The starting design is an antibody Fv, modeled with its heavy chain against the strands of the target and its light chain against a neighboring helical stretch. The target is the Activator of Hsp90 ATPase homolog 1-like protein from Chitinophaga, possibly just one domain of it.

Target sequence: MDRIRCYFTVNGVSKEVIFQKLPHQPRVLAEVDDVQLEFELVPEEGAHICGQAQSVTSALTDRLEKVIKQYFS

Starting design: VH: EVQLVESGGGLVQPGGSLRLSCAASGFTYRSGYIHWVRQAPGKGLEWVASIYRSGSYKYYADSVKGRFTISADTSKNTAYLQMNSLRAEDTAVYYCARETRLYSSSKRLYWGQGTLVTVSS VL: DIQMTQSPSSLSASVGDRVTITCRASQSIEDYLAWYQQKPGKAPKLLIYSADSLESGVPSRFSGSRSGTDFTLTISSLQPEDFATYYCQQSEGNPWTFGQGTKVEIK

This is the structural model for those sequences.
């Protein structure tokens, strides 16, 4: 499962998010609101945002990390 | 126990430079950000800069952007803050802090002891 | 930026008193709120995370609560070691911001 599309409601606004696992890397990209976020898959810890973290809220990134852990770990 | 020890503070004239170090010890580095937060005398706490320990992702407060550079040496478990073009308003105790992710993605900070930077003529 | 308005700026209290300190966020930060204790010449020490969760090793006389964008730190029975400055910090939005602090002094 290398790519999934999800919809999240954050502060009453629906956001489309496209997740893509990068081949041969412990990395997942998430595209939301014209911003490409990057997450590191960390063994036994799950997903941690690393790229473009300043562009999004903690509420959004925590939800994204949960989805990434569920589908790409 | 994890310890964070800041060093490199001191007295410097306006326009001068200093490099602060934040050495971590006590256990294997975990993924996440290292932060610099400062506290001017008699004032509150202000976030300054962050770096992701496993990569090169870096972020700066608008008040220091262009003047300060954060970096890390993962082989030494050390983060650095290069401060250039220092101004009187940069006078503060500078703390480094790390996040922990023990139970969630909550962004909790564990702090070092701080190092004093005084920018004065 | 998300502003954290902390009150009071200072208070005087006696050992055994119940102390309450409040922070109000300028917008919703959900539960992304931490409380820190700072003693003179020392770094801040985490007390409460996620608005109401007690950090390991922190005495149970400390508690946190949330009502909307209003957050409260309570010390149920003040001890001599609790005379310090307390800060709230939001971590929902960037940049992270802190309240201006509340100094708890001996009456």
């Amino acid at each position: 499962m290398d790519r999934i599309r999800c919809y999240f409601t954050v502060n009453g606004v629906s956001k489309e998010v496209i997740f893509q696992k990068l081949p041969h890397q412990p990395r997942v990209l998430a595209e939301v609101d014209d911003v490409q976020l990057e997450f590191e898959l960390v063994p036994e810890e799950g997903a941690h945002i690393c790229g473009q973290a300043q562009s999004v809220t903690s509420a959004l990134t925590d939800r994204l990390e949960k989805v990434i852990k569920q589908y790409f770990s | 126990e994890v310890q964070l020890v800041e060093s490199g503070g001191g007295l410097v004239q306006p326009g001068g430079s200093l490099r602060l170090s934040c050495a971590a010890s006590g256990f294997t580095y975990r993924s996440g950000y290292i932060h610099w937060v400062r506290q001017a005398p008699g004032k509150g706490l202000e976030w300054v800069a962050s770096i992701y320990r496993s990569g090169s992702y870096k972020y700066y407060a608008d008040s220091v952007k262009g003047r300060f550079t954060i970096s890390a040496d993962t082989s030494k478990n050390t983060a650095y803050l290069q401060m250039n073009s220092l101004r009187a308003e940069d006078t503060a105790v500078y703390y480094c802090a790390r996040e922990t992710r023990l139970y969630s993605s909550s962004k909790r900070l564990y702090w070092g002891q701080g190092t004093l930077v005084t920018v004065s003529s | 930026d998300i502003q954290m308005t902390q009150s009071p700026s200072s208070l005087s209290a006696s050992v055994g008193d119940r102390v309450t300190i409040t922070c109000r966020a300028s917008q919703s930060i959900e539960d992304y709120l931490a409380w820190y204790q700072q003693k003179p010449g020392k770094a801040p020490k985490l007390l409460i995370y996620s608005a109401d969760s007690l950090e390991s090793g922190v005495p149970s006389r400390f508690s946190g609560s949330r009502s909307g964008t209003d957050f409260t730190l309570t010390i149920s029975s003040l001890q001599p070691e609790d005379f310090a400055t307390y800060y709230c910090q939001q971590s929902e939005g960037n940049p992270w911001t802190f309240g201006q602090g509340t100094k708890v002094e001996i009456k």

The structures here are computed, so every effect on binding is a prediction rather than a measurement. Numbering is sequential along each chain. Antibody residues are marked heavy or light, and all others are the target's.

In CDR-H2, heavy Tyr52, Tyr57 and Tyr59 cover a surface running from Glu38 and Glu40 across Cys50 to Gln54. From CDR-H3, heavy Arg101 forms a salt bridge with Glu65. Light Tyr32 in CDR-L1 and light Ser91 and Glu92 in CDR-L3 converge on Ser58. This design is the first parent sequence, the running best against which each trial is judged.

The first trial pairs heavy R53Y, at a CDR-H2 position without stable contacts, with heavy K107R, whose CDR-H3 lysine hydrogen-bonds to Ser58. Predicted binding is improved, and both swaps enter the parent sequence. Heavy Tyr53 lies against Glu40 and hydrogen-bonds to it, while heavy Arg107 forms a salt bridge with Asp62. Either could help, since each supplies a donor to a target carboxylate.

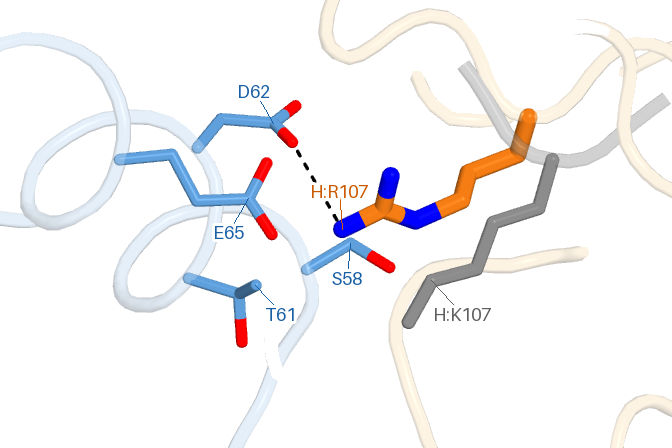
Heavy K107R near Ser58, Asp62 and Glu65, with the old side chain gray, the new one orange and the target blue. Each close-up shows one of several predicted models, with close polar atoms joined by dashes; only those that persist from model to model count as bonds in the text.

Next come heavy Y52F and R101H. The tyrosine bonds to Glu40 and rests on His48 and Cys50, and the arginine touches His48 and pairs with Glu65. The calculation disfavors the combination. Phenylalanine still meets Glu40 and Cys50 but has no hydroxyl to donate, and the shorter, largely neutral histidine loses the salt bridge. Both losses plausibly count.

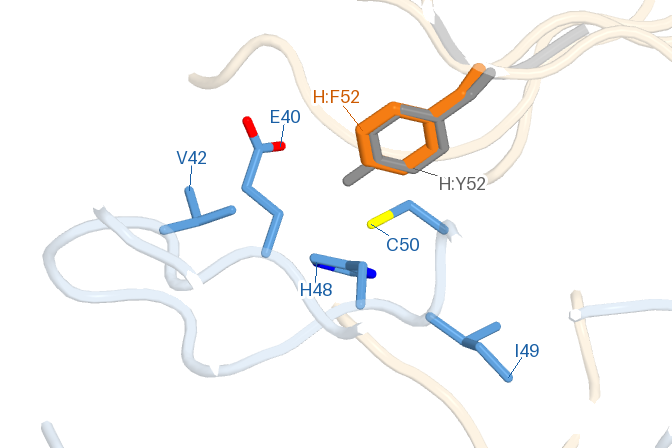
Heavy Y52F beside Glu40, His48 and Cys50.

Heavy L102N changes a CDR-H3 residue with no lasting contact, alongside light Y32K and E92W. Light Tyr32 covers Ser58, Ala59 and Asp62 and bonds to Asp62, while light Glu92 lies on Thr57 and bonds to the backbone of Ser58 and Ala59. Predicted binding is sharply reduced. The complex cannot be placed reliably, so disruption around Ser58 is only a suspicion.

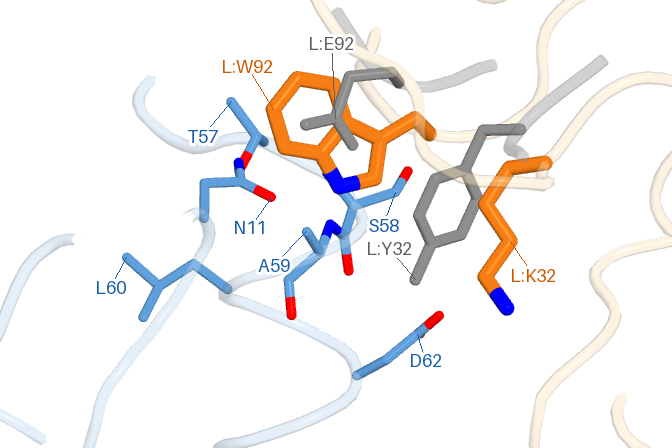
Light E92W and Y32K, overlaid on the earlier pose, near Thr57, Ser58, Ala59 and Asp62.

The same light-chain positions around Ser58 are tried as Y32K and E92I, with heavy Y103R at a noncontacting CDR-H3 site. This variant is disfavored by the calculation, again without a dependable pose. Lysine might seem a natural partner for Asp62, but it may be a poor substitute for a ring's broad surface.

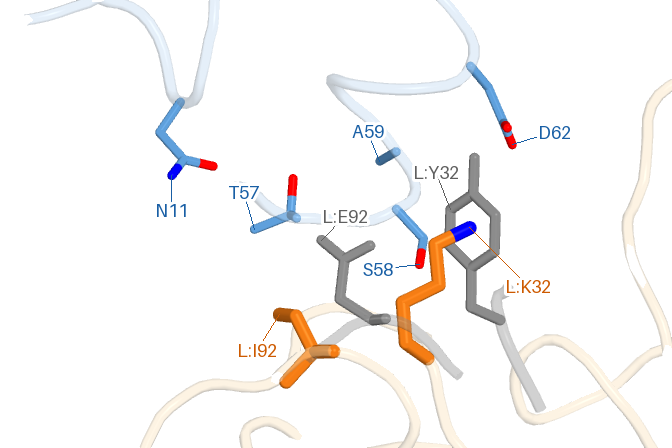
Light E92I and Y32K near Thr57, Ser58, Ala59 and Asp62.

Heavy Y57K replaces a tyrosine that bonds to Glu38 and covers Cys50 and Gly51, and light E30N replaces a CDR-L1 glutamate resting on Asn11. Predicted binding is reduced. The asparagine gains a hydrogen bond to Asn11, but the lysine, though still over Cys50 and Gly51, misses Glu38. Heavy Tyr33 in CDR-H1 also loses its bond to the Cys50 backbone, suggesting a looser fit.

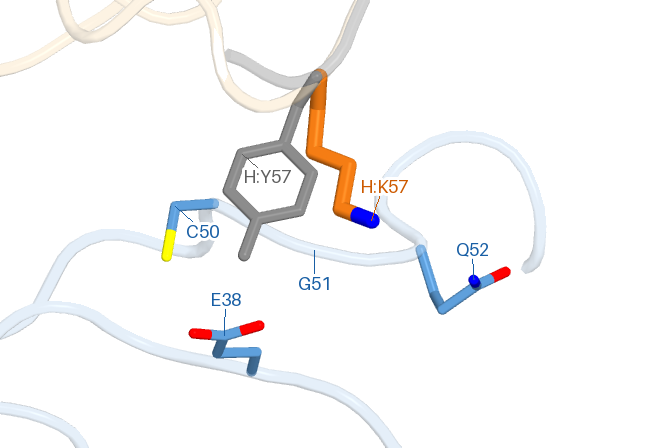
Heavy Y57K beside Glu38, Cys50 and Gly51.

Heavy Y53R reverts the tyrosine at Glu40, heavy Y103S alters a noncontacting site, and light N94M replaces a CDR-L3 asparagine that touches Gln54 and bonds to the Val56 backbone. Predicted binding is essentially unchanged, and the parent sequence stays. Arginine only grazes Glu40, and methionine keeps just the Gln54 contact. The lost bonds may be dispensable, or offset by another effect.

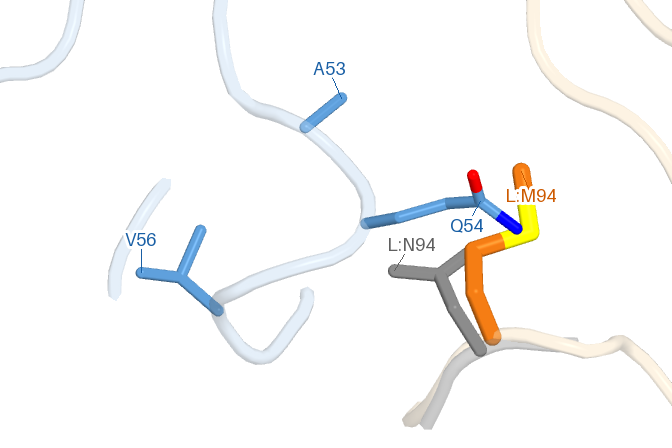
Light N94M near Ala53, Gln54 and Val56.

The following trial combines heavy S31N, where a CDR-H1 serine brushes Glu45 and His48, with heavy Y52K and Y53F, where both tyrosines bond to Glu40. The calculation strongly disfavors it. No trustworthy pose emerges, though removing both hydroxyls and one ring from around Glu40 is a plausible cause.

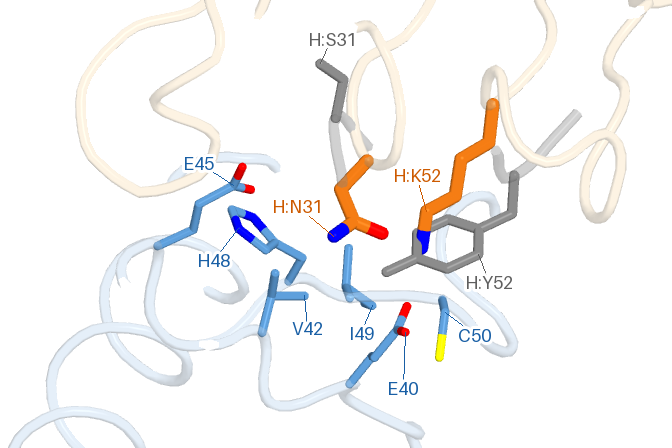
Heavy Y52K and S31N near Glu40, Glu45, His48 and Cys50.

Heavy T100V and Y103G in CDR-H3 and light G93L in CDR-L3 all replace residues with no persistent target contact. The set is favored by the calculation and carried forward. Light Leu93 only skims Val56 and Thr57, the other two stay clear, and heavy Arg107 now also leans on Ser58. These contacts explain little, so the benefit may lie in loop shape.

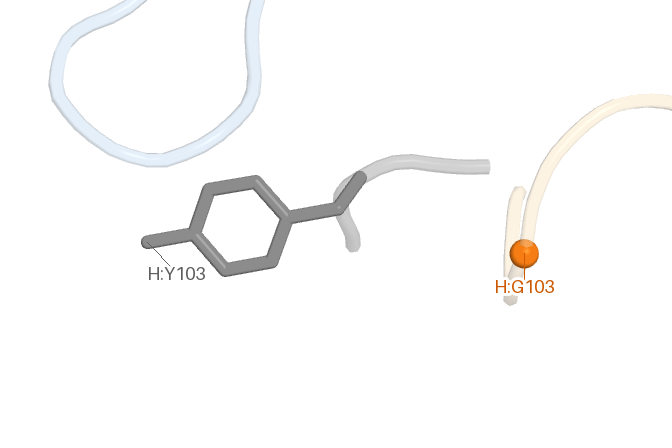
Heavy Y103G, with the old binder overlaid on the new pose and no target residue close enough to draw.

Two conservative swaps follow: heavy R101K, at the salt bridge to Glu65, and light E92D, at the contact with Thr57, Ser58 and Ala59. Predicted binding is reduced. Locally little seems amiss, as lysine pairs with both Asp62 and Glu65 and aspartate keeps the old contacts. However, heavy Tyr33, heavy Tyr59 and light Asn94 lose contacts at Ala53 and Gln54, so the shorter side chains may alter how the antibody sits.

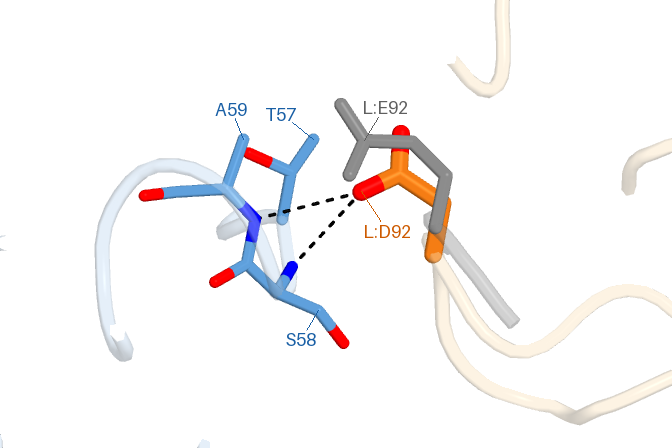
Light E92D beside Thr57, Ser58 and Ala59.

Light N94T replaces the asparagine now touching Gln54 and bonding to the Ala53 backbone, together with heavy L102K and light W96Y at noncontacting CDR3 sites. Predicted binding holds about level, and the swaps are not kept. None of the new residues engages the target steadily, and heavy Tyr33 moves its backbone bond from Cys50 to Ile49. Again light Asn94 looks dispensable.

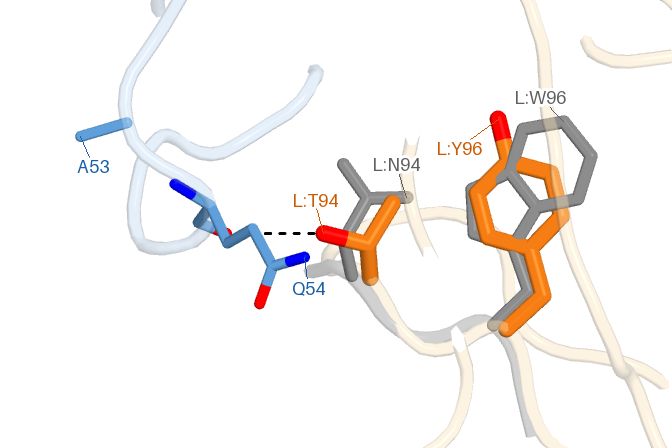
Light N94T and W96Y near Ala53 and Gln54.

Heavy Y52Q changes the tyrosine on Glu40 and Cys50, while light E92F changes the glutamate along Thr57 to Ala59. The pair is disfavored by the calculation. The pose shifts, glutamine touches only His48, and heavy Tyr53 also loses its Glu40 bond. Phenylalanine keeps the main-chain bonding to Ser58 but not the bond to Ala59. A flexible amide probably cannot stand in for the tyrosine ring, though either swap could be responsible.

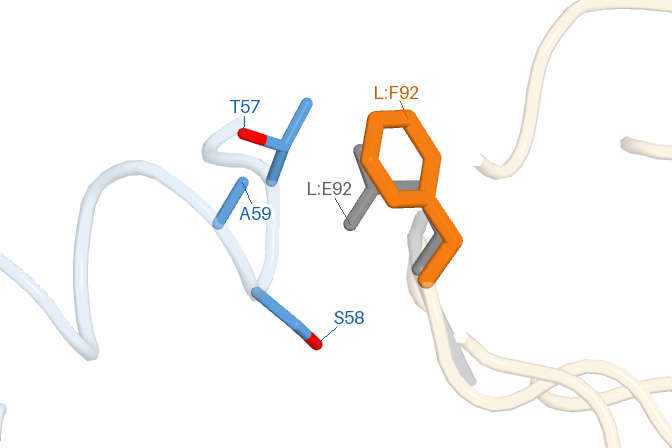
Light E92F beside Thr57, Ser58 and Ala59.

Heavy Y29I replaces a CDR-H1 tyrosine resting on Val42, and light S53T changes a CDR-L2 serine with no stable contact. Predicted binding is improved, giving a new parent sequence. Neither new residue holds the target, so the effect is probably indirect. Heavy Tyr33 trades the Cys50 backbone for that of Ile49, heavy Ser56 takes over at Cys50, and heavy Tyr52 settles against His48.

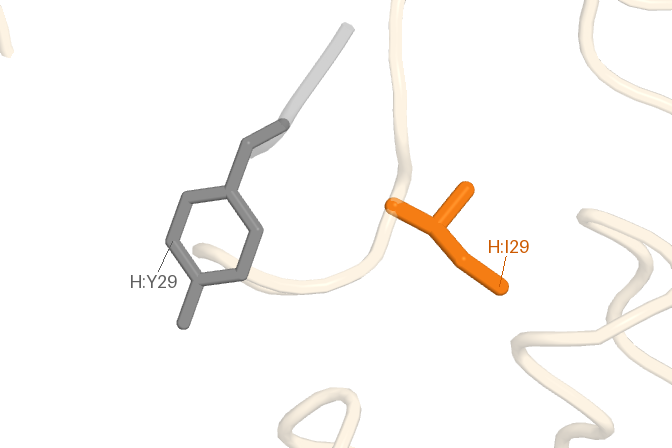
Heavy Y29I, with the old binder overlaid on the new pose and no target residue within drawing range.

Heavy S31V, Y33N and Y57L come together. The serine's backbone bonds to His48, heavy Tyr33 bonds to the Ile49 backbone, and heavy Tyr57 now spans Cys50 and Gln52 to Gln54, bonding to the Gln54 backbone. The calculation disfavors this set. In a shifted pose, valine grazes Val42 and Glu45, asparagine makes no lasting contact, and leucine keeps only Gln52. Heavy Tyr52 also leaves Glu40, hinting that these tyrosines support one another.

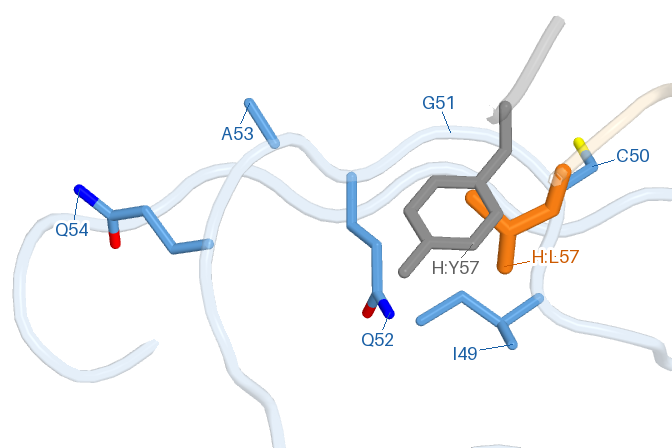
Heavy Y57L along the stretch from Ile49 to Gln54.

Heavy Y57I and Y59F replace the tyrosines that meet Gln54, and heavy S105L replaces a CDR-H3 serine just brushing Asp62. Predicted binding is reduced. Leucine gains a backbone bond to Asp62, but isoleucine lies over Ile49 to Gln52 and phenylalanine merely skims Gln52. Leaving Gln54 unengaged by either may be the cost.

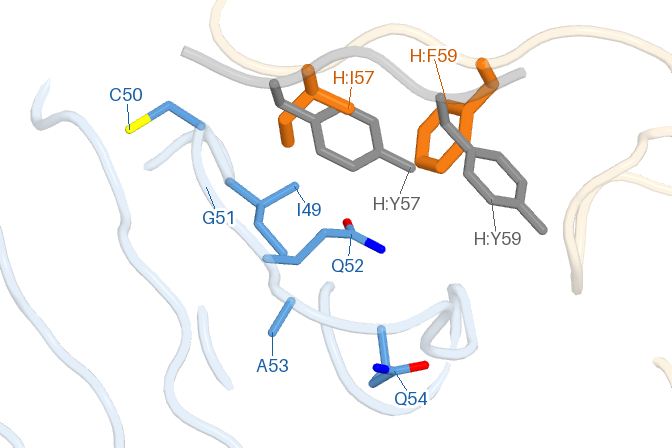
Heavy Y57I and Y59F near Cys50, Gln52 and Gln54.

Heavy Y33F and Y57K change the tyrosines bonded to the backbone at Ile49 and Gln54. Here predicted binding is greatly reduced. Phenylalanine hardly reaches Ile49, lysine covers only Cys50 and Gly51, and heavy Ser56 releases Cys50. A new salt bridge from heavy Arg30 to Glu45 does not compensate, suggesting that holding the target's main chain matters more.

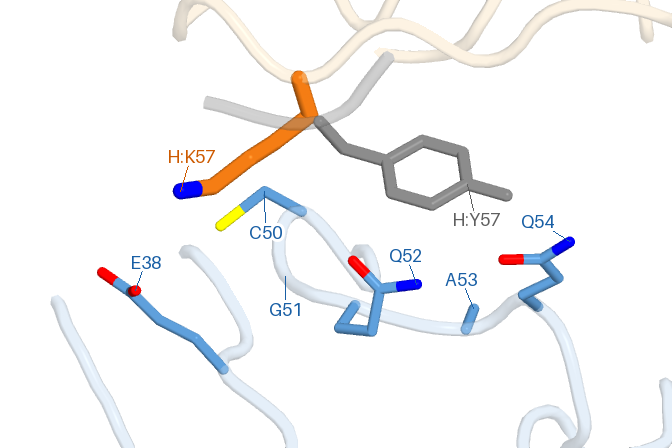
Heavy Y57K near Cys50, Gly51 and Gln54.

Heavy Y53S alters the Glu40 contact, light E30D a residue now just skimming Ala59, and light E92W the contact along Thr57 to Ala59. The result is disfavored by the calculation. Serine and aspartate make no stable contacts, although heavy Ser31 and Ser54 step in at Glu40. Tryptophan keeps the main-chain bonding to Ser58 and rests on Thr57 and Ala59, but cannot accept a hydrogen bond as glutamate does, which may contribute.

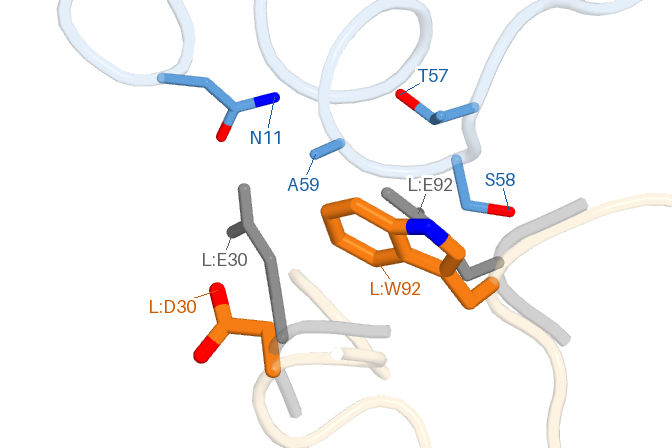
Light E92W and E30D near Thr57, Ser58 and Ala59.

Heavy S31F changes the serine bonded to His48, while heavy R107K and light Y32F change residues that bind Asp62 through a salt bridge and a hydrogen bond. Predicted binding is reduced. Heavy Phe31 spreads over Val42, Glu45 and His48, but lysine only leans on Ser58, and light Phe32 keeps its packing without its hydrogen bonds. Added surface seemingly does not repay the polar contacts lost at Asp62 and Ser58.

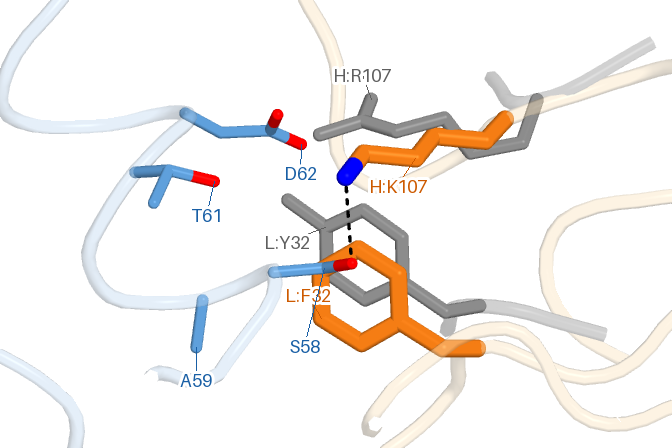
Light Y32F and heavy R107K near Ser58, Ala59 and Asp62.

The best design overall is the parent sequence carrying heavy Y29I, R53Y, T100V, Y103G and K107R with light S53T and G93L. Its predicted binding is greatly improved over the start, and its modeled interface is moderately confident.

Final design: VH: EVQLVESGGGLVQPGGSLRLSCAASGFTIRSGYIHWVRQAPGKGLEWVASIYYSGSYKYYADSVKGRFTISADTSKNTAYLQMNSLRAEDTAVYYCAREVRLGSSSRRLYWGQGTLVTVSS VL: DIQMTQSPSSLSASVGDRVTITCRASQSIEDYLAWYQQKPGKAPKLLIYSADTLESGVPSRFSGSRSGTDFTLTISSLQPEDFATYYCQQSELNPWTFGQGTKVEIK

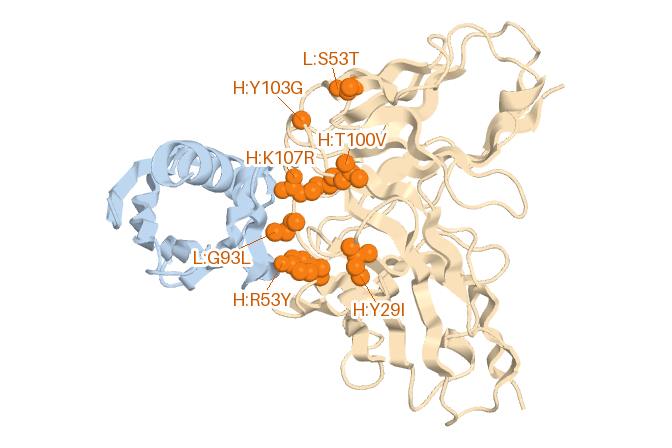
The final complex, with the target pale blue, the binder pale orange and side chains changed from the start as orange spheres.

Because the swaps came in groups, the lessons are patterns rather than single-residue verdicts. Along the strands and the adjoining turn, the predictions favor tyrosines, which both pack and hydrogen-bond: heavy Tyr52 at Glu40, heavy Tyr33 at the Ile49 backbone, and heavy Tyr57 and Tyr59 toward Gln54, with heavy Tyr53 a less certain contributor. At the acidic Asp62 and Glu65 they favor heavy Arg101 and Arg107, and around Ser58 they favor light Tyr32 and Glu92. Light position 94 appears tolerant, and loop residues outside the contact surface are worth varying. The calculations argue against stripping hydroxyls or rings from the central tyrosines, replacing light Glu92 with a hydrophobic residue, or assuming that a swap is harmless because it keeps the charge.